# Editing a minibinder against peptidase M15A

The target was peptidase M15A from Bacillota. The site combined a stretch near its N-terminus with a patch of helices and loops further along the chain.

Target sequence: MNNIQISKNFKLKEFQCGDGGYQVRLDSQVLKKLQELREQTGRPVLINSGYRTPSYNQQVGGSPRSQHLLGKAADIMVPGMELESLARVAEGIGFGGIGIYRTFIHVDVRSEKVRWKG

Starting binder, 69 residues in three helices: QTAREKLEEYQAKFLKAEKKVFDAVEKAVDELKAQGASKKEASKAGYKLFDEAGYEKKEKKLSDMQLAQ

Co-folded model of the target and the binder:
Amino acid sequence: MNNIQISKNFKLKEFQCGDGGYQVRLDSQVLKKLQELREQTGRPVLINSGYRTPSYNQQVGGSPRSQHLLGKAADIMVPGMELESLARVAEGIGFGGIGIYRTFIHVDVRSEKVRWKG
Amino acid sequence: QTAREKLEEYQAKFLKAEKKVFDAVEKAVDELKAQGASKKEASKAGYKLFDEAGYEKKEKKLSDMQLAQ
Repeated sequence: MNNIQISKNFKLKEFQCGDGGYQVRLDSQVLKKLQELREQTGRPVLINSGYRTPSYNQQVGGSPRSQHLLGKAADIMVPGMELESLARVAEGIGFGGIGIYRTFIHVDVRSEKVRWKG
Repeated sequence: QTAREKLEEYQAKFLKAEKKVFDAVEKAVDELKAQGASKKEASKAGYKLFDEAGYEKKEKKLSDMQLAQ
């Protein structure tokens, strides 16, 4: 399910909710910017988390206002790339929200620029 | 119609269908925090509104239609 190529380097399935179901949402601006990020880094981008249903988002401790609920966010890593360097690339591409965590960064397409460490 | 165009069409349908509940969640969370409620209390109230709206059943119906494409 969702095994559909949606851009040069991404399939829709990579963004589906992590609860074992097949529900997925993906805002086109997230996809566009992630494809730009893939091309600028020249490295595979792993999608740790994309769309989340409210129940799954609650289970993982997320806010009920999370951009993941709208298909407007992704948690990503790029093997072999330091997270602060990855965040700088994401900032240059124009993601609104960028959060740096232990093993991944969060990116989203909110209109307001927000930066944090988790 | 391309896969990308179908994705954009369904995202528009999702956003339209959910606007009322997401606005209510935002308002409830913001009002509770302004009244001094903890983040945990405000979060619980937000999720209760999703449950009361039956949002996940409605969202699953749209998601199943998207998969059928």

The binder's first helix lay against the target's R25, R65 and L70, its second against P54 and P64, and its third against Q23, Y51 and S55. Every structure and binding change here is a computer prediction, not an observation.

Step 1. E8F and E56R made the modelled interface deteriorate sharply. The binder's E8 had rested on the target's S28, while E56 had packed on P54 and hydrogen-bonded to the side chain and backbone of S55. Arginine cannot accept hydrogen bonds as glutamate does, a possible cause, but the variant had no reliable pose to inspect.

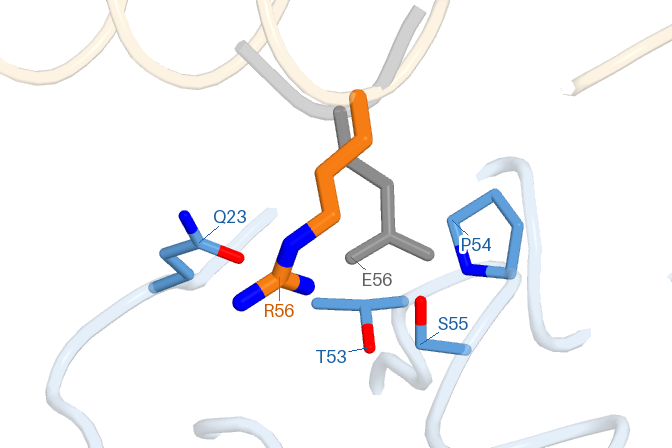
E56R near the target's Q23, T53, P54 and S55, with the old side chain gray, the new one orange and target residues blue. In every panel, a dashed line is a polar contact in that particular model; the text follows the consensus of the predictions, so the two can differ.

Step 2. With R4K and F22P, the modelled interface deteriorated greatly. The binder's R4 had touched the target's L31, and F22 had covered L69 and L70. Neither replacement held a steady contact, and the binder shifted. Proline both removes the aromatic ring and disrupts a helix, making it the likelier culprit.

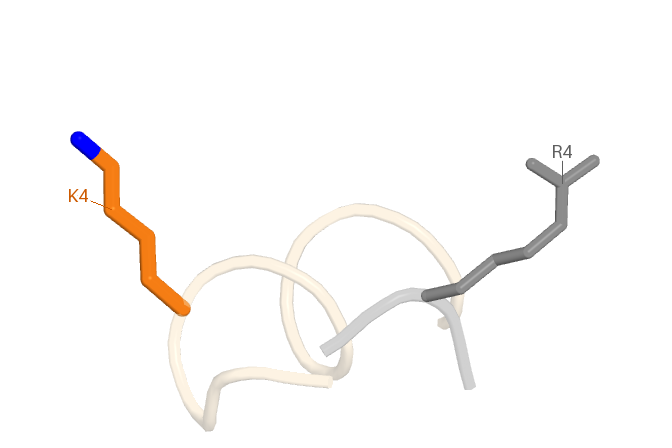
R4K, with the old binder laid onto the new pose and no target residue close enough to draw.

Step 3. V25I and E56T also brought a steep deterioration in the modelled interface. The binder's V25 had packed on the target's P64. Isoleucine adds bulk there, and threonine may be too short for E56's bonds to the target's S55, but no trustworthy pose emerged to test either idea.

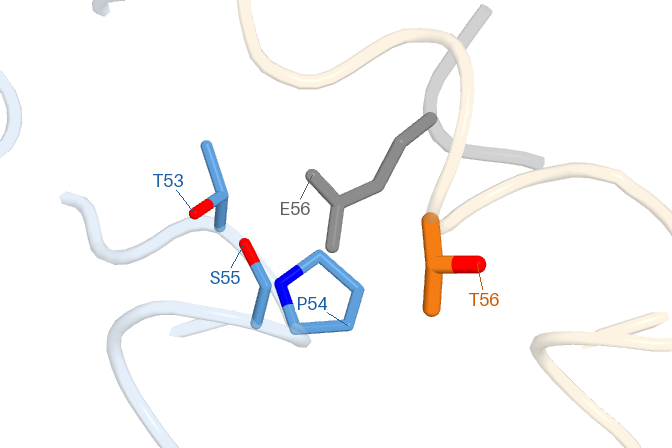
E56T, laid onto the earlier design's pose, beside the target's T53, P54 and S55.

Step 4. The modelled interface deteriorated severely with D30N and F50R. The binder's D30 had formed a salt bridge with the target's R65, and F50 had lain on P54, P64 and L69. The placement became uncertain, plausibly from neutralizing the bridge, putting charge on a nonpolar patch, or both.

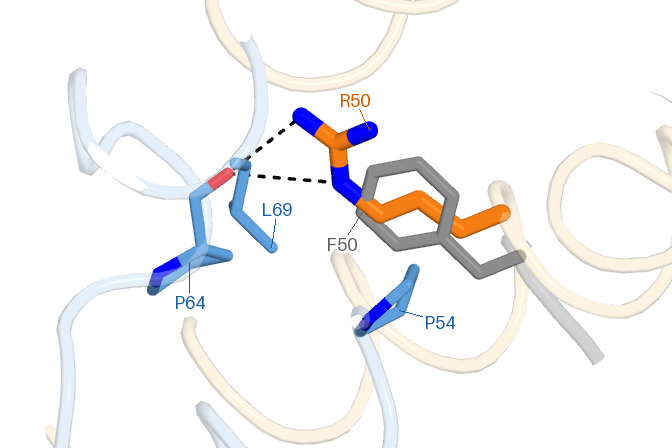
F50R beside the target's P54, P64 and L69.

Step 5. S63H and L67Y improved the modelled interface. Serine had only packed on the target's Q23, whereas histidine also hydrogen-bonded to it and reached Y22. Tyrosine kept leucine's contact with the target's M1 and added a hydrogen bond to N2. These larger, polar rings apparently outweighed contacts lost by the binder's L7 and E8, and both were carried forward in the best design so far.

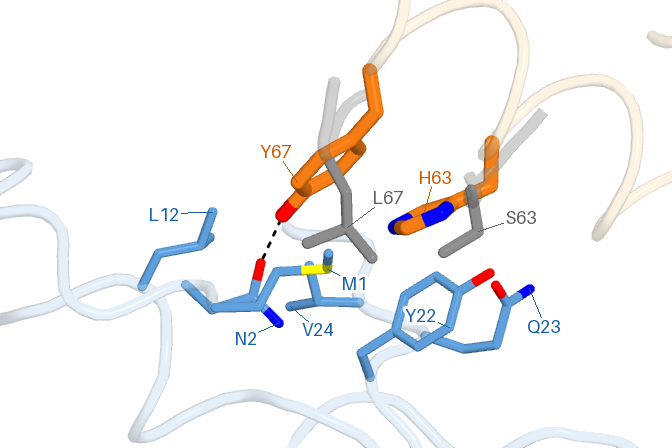
L67Y and S63H among the target's M1, N2, Y22, Q23 and V24.

Step 6. After E18R and F50M, the modelled interface deteriorated. The binder's E18 had formed a salt bridge with the target's R25, so arginine probably swapped attraction for repulsion. Methionine kept the target's P54 and P64 but missed L69, and the binder's Y55 lost its hydrogen bond to R25.

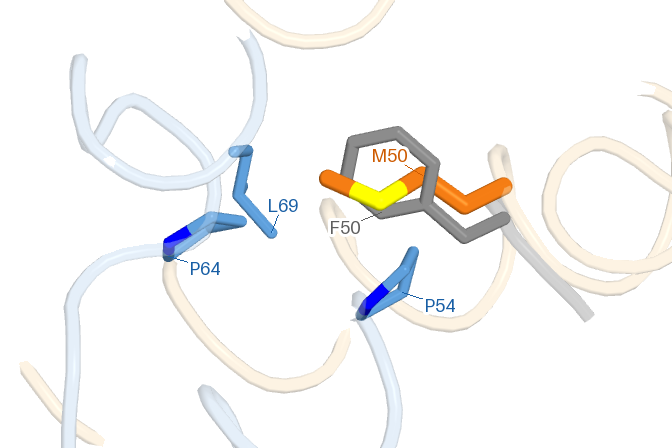
F50M with the target's P54, P64 and L69.

Step 7. E59D and Y67D caused a large deterioration in the modelled interface. The shorter D59 still hydrogen-bonded to the target's Q23 and Y51 but no longer packed on R25. D67 gave up tyrosine's contact with the target's M1 and its bond to N2. The binder's Y55 also let go of R25, so the cost may have been spread over several positions.

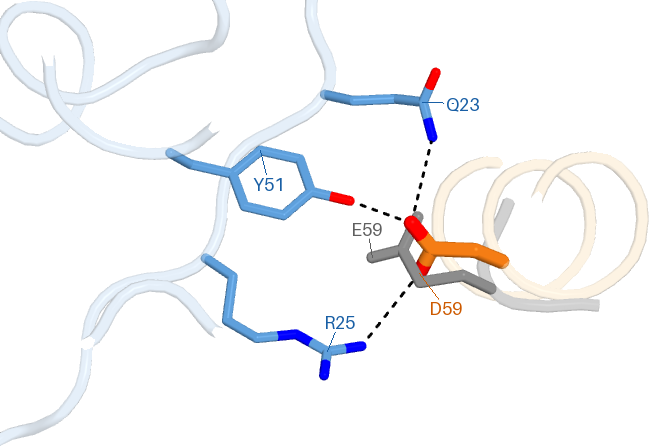
E59D near the target's Q23, R25 and Y51.

Step 8. The modelled interface deteriorated drastically under Y47I and F50V, leaving no dependable pose. The binder's Y47 had packed on the target's P54, Q58 and P64 and hydrogen-bonded to N57 and the backbone of Q58, G62 and S63. Isoleucine cannot make those bonds, and valine presumably covered less of the patch beneath F50.

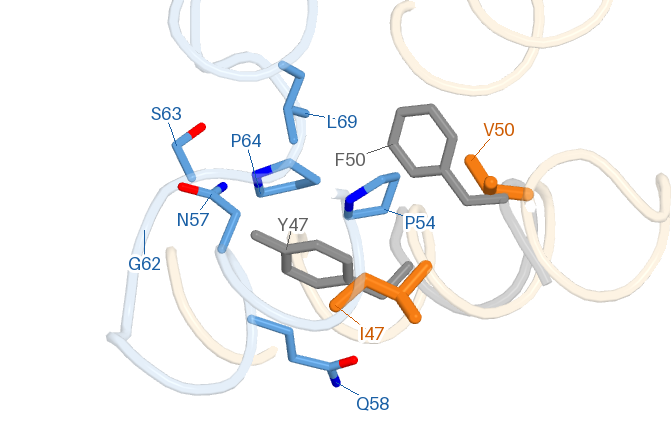
Y47I and F50V, laid onto the earlier design's pose, with the target's P54, N57, Q58, G62, S63, P64 and L69.

Step 9. E59W with H63Y led the modelled interface to deteriorate. Tryptophan kept glutamate's contacts with the target's R25 and Y51, and tyrosine gained hydrogen bonds to N2 and the Y22 backbone. However, both of the old bonds to the target's Q23 disappeared, which may have outweighed the gains.

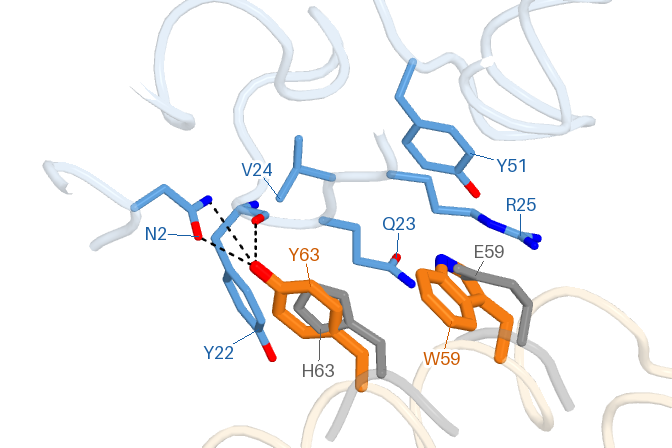
H63Y and E59W beside the target's N2, Y22, Q23, R25 and Y51.

Step 10. D30S and Y55F produced a major deterioration in the modelled interface. Serine reduced the salt bridge with the target's R65 to a hydrogen bond. Phenylalanine still packed on the target's P54 but lacked the hydroxyl that had bonded to R25. Weaker holds on both arginines could explain the result, though contacts with the target's Y22 and Q23 slipped too.

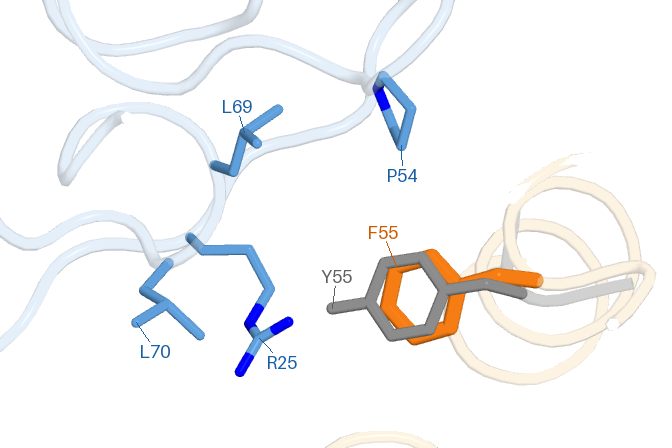
Y55F with the target's R25, P54, L69 and L70.

Step 11. The modelled interface deteriorated with G46A and E59M. Alanine packed on the target's P64, which glycine had hardly reached, but the binder's V25 lost P64 and Y47 lost backbone bonds, perhaps through crowding. Methionine stayed against the target's R25 without glutamate's hydrogen bonds to Q23 and Y51.

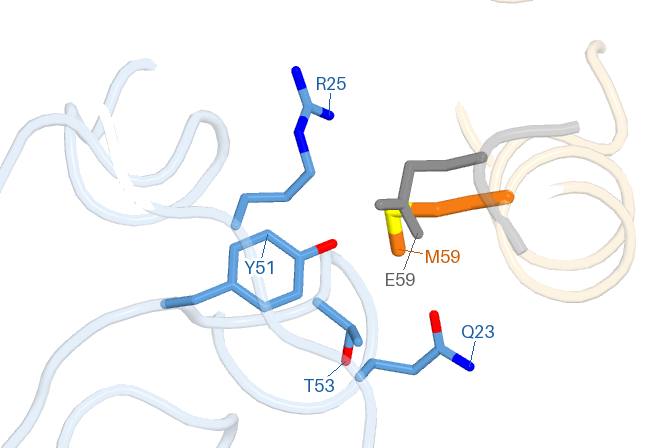
E59M beside the target's Q23, R25, Y51 and T53.

Step 12. Pairing E56D with E59A made the modelled interface deteriorate substantially. The binder's E56 had engaged the target's T53, P54 and S55, but aspartate kept only a hydrogen bond to S55. Alanine scarcely reached the target's Q23 and Y51. Both replacements were probably too short for their predecessors' partners.

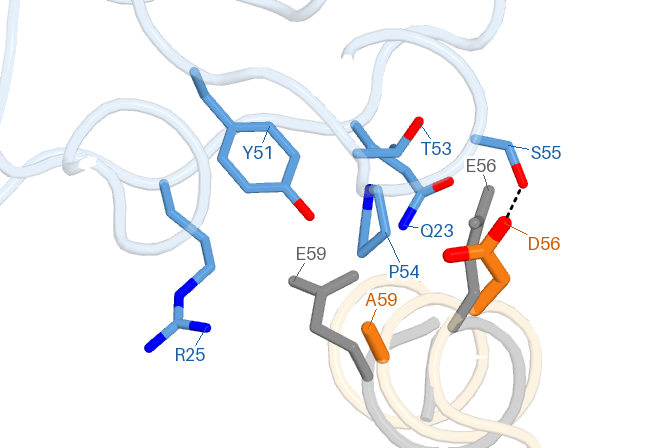
E56D and E59A with the target's Q23, R25, Y51, T53, P54 and S55.

Step 13. F50W and Y67R left the modelled interface essentially unchanged. Tryptophan still covered the target's P54 and L69, and traded packing on P64 for a bond to its backbone. Arginine lost tyrosine's bond to the target's N2 and only grazed M1. Gains and losses may have cancelled, and neither edit was kept.

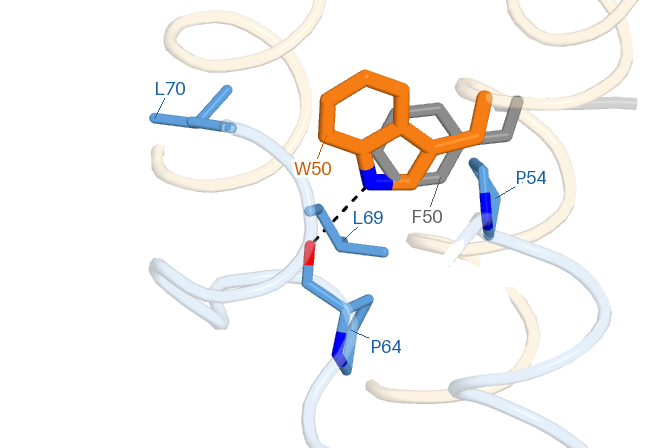
F50W against the target's P54, P64, L69 and L70.

Step 14. With E18F and E59Q, the modelled interface deteriorated heavily. Phenylalanine packed on the target's R25 and L70 but could not replace the salt bridge. Glutamine held the target's Y51 while losing Q23 and R25, and the binder's Y55 lost R25 as well. Removing both negative charges beside that arginine was a likely cause.

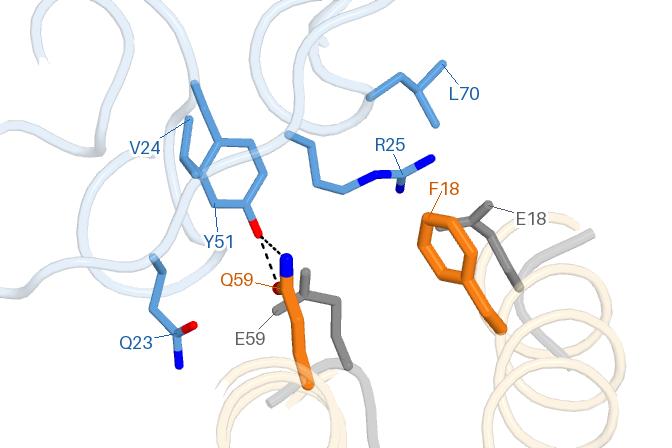
E59Q and E18F around the target's Q23, R25, Y51 and L70.

Step 15. The modelled interface held about level with F50L and E59W, so neither was adopted. Leucine gave up nearly all of phenylalanine's packing. Tryptophan lay on the target's R25 and Y51 and bonded to Y51 and, unlike in step 9, Q23. That may have compensated, though the contacts do not fully explain why losing F50 cost so little.

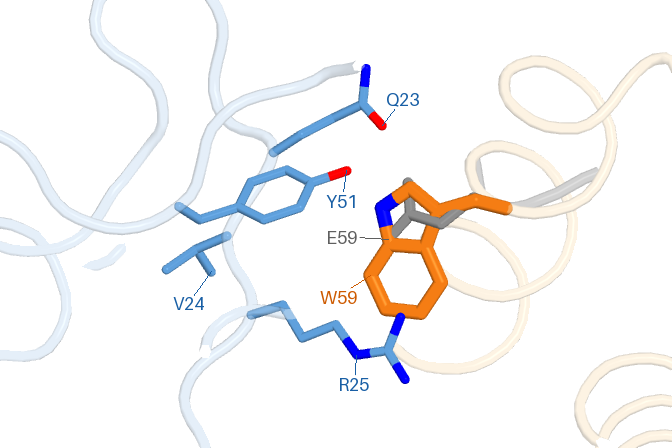
E59W near the target's Q23, V24, R25 and Y51.

Step 16. S43Y and H63M improved the modelled interface, and both entered the best design so far. Serine had touched only the target's P64, whereas tyrosine spread over G62, S63 and P64. Methionine exchanged histidine's Y22 contact and Q23 bond for packing across the target's Q23, R25 and Y51. The binder's E59 lost its own Q23 bond but formed a salt bridge with R25. Broader packing and the new bridge probably both helped.

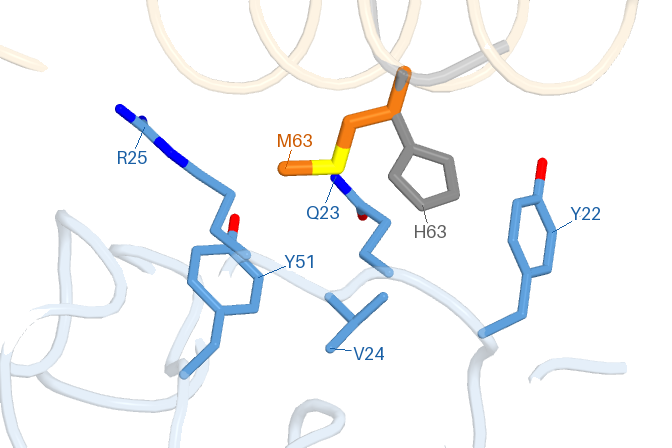
H63M among the target's Y22, Q23, V24, R25 and Y51.

Step 17. V29I and D64E made no appreciable difference to the modelled interface and were dropped. Isoleucine added the target's P64 to valine's contact with R65, while glutamate lost aspartate's hydrogen bond to the target's Y22. The two may have offset each other.

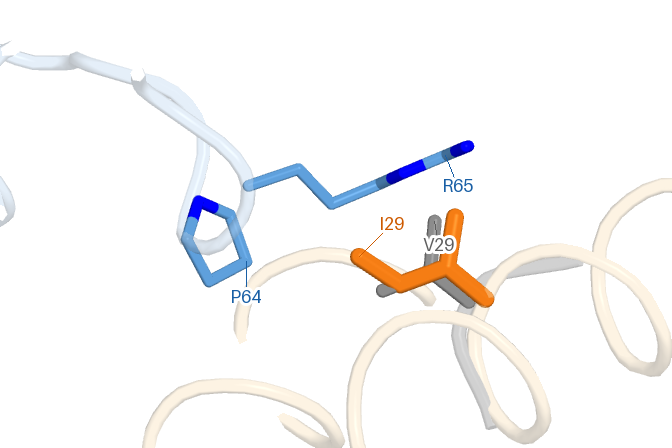
V29I beside the target's P64 and R65.

The best design overall came from step 16 and differed from the start by S43Y, S63M and L67Y. Its pose was confidently modelled and its predicted binding was far better.

Final sequence: QTAREKLEEYQAKFLKAEKKVFDAVEKAVDELKAQGASKKEAYKAGYKLFDEAGYEKKEKKLMDMQYAQ

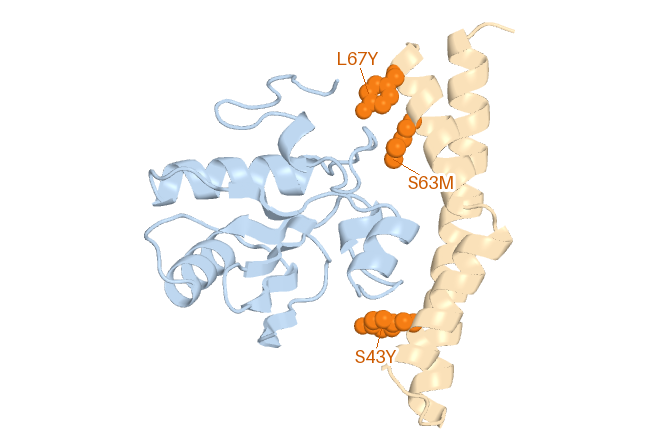
The final complex, with the target pale blue, the binder pale orange and side chains that differ from the start as orange spheres.

Because edits came in pairs, what this target wants at any one position remains an inference. The predictions favor acidic partners for its arginines: the binder's E18 and E59 at R25, supported by the hydroxyl of Y55, and D30 at R65. Tryptophan was tolerated at binder position 59 in one pairing, but no replacement there brought a gain.

On the target's P54, P64, L69 and L70, the predictions favor nonpolar cover from the binder's F22, Y43, Y47 and F50, with Y47 also bonding to N57 and the nearby backbone. Position 50 had some latitude, with tryptophan and leucine each appearing in a neutral pair. Along the third helix, the favored residues were a full-length glutamate at 56 for the target's T53 and S55, methionine at 63 across Q23, R25 and Y51, and tyrosine at 67 for M1, N2 and Y22.

The predictions argue against proline within the first helix, positive charge facing the target's R25 or on its nonpolar patch, shortening the binder's glutamates at 56 and 59, and stripping the hydrogen-bonding groups from Y47 and Y55.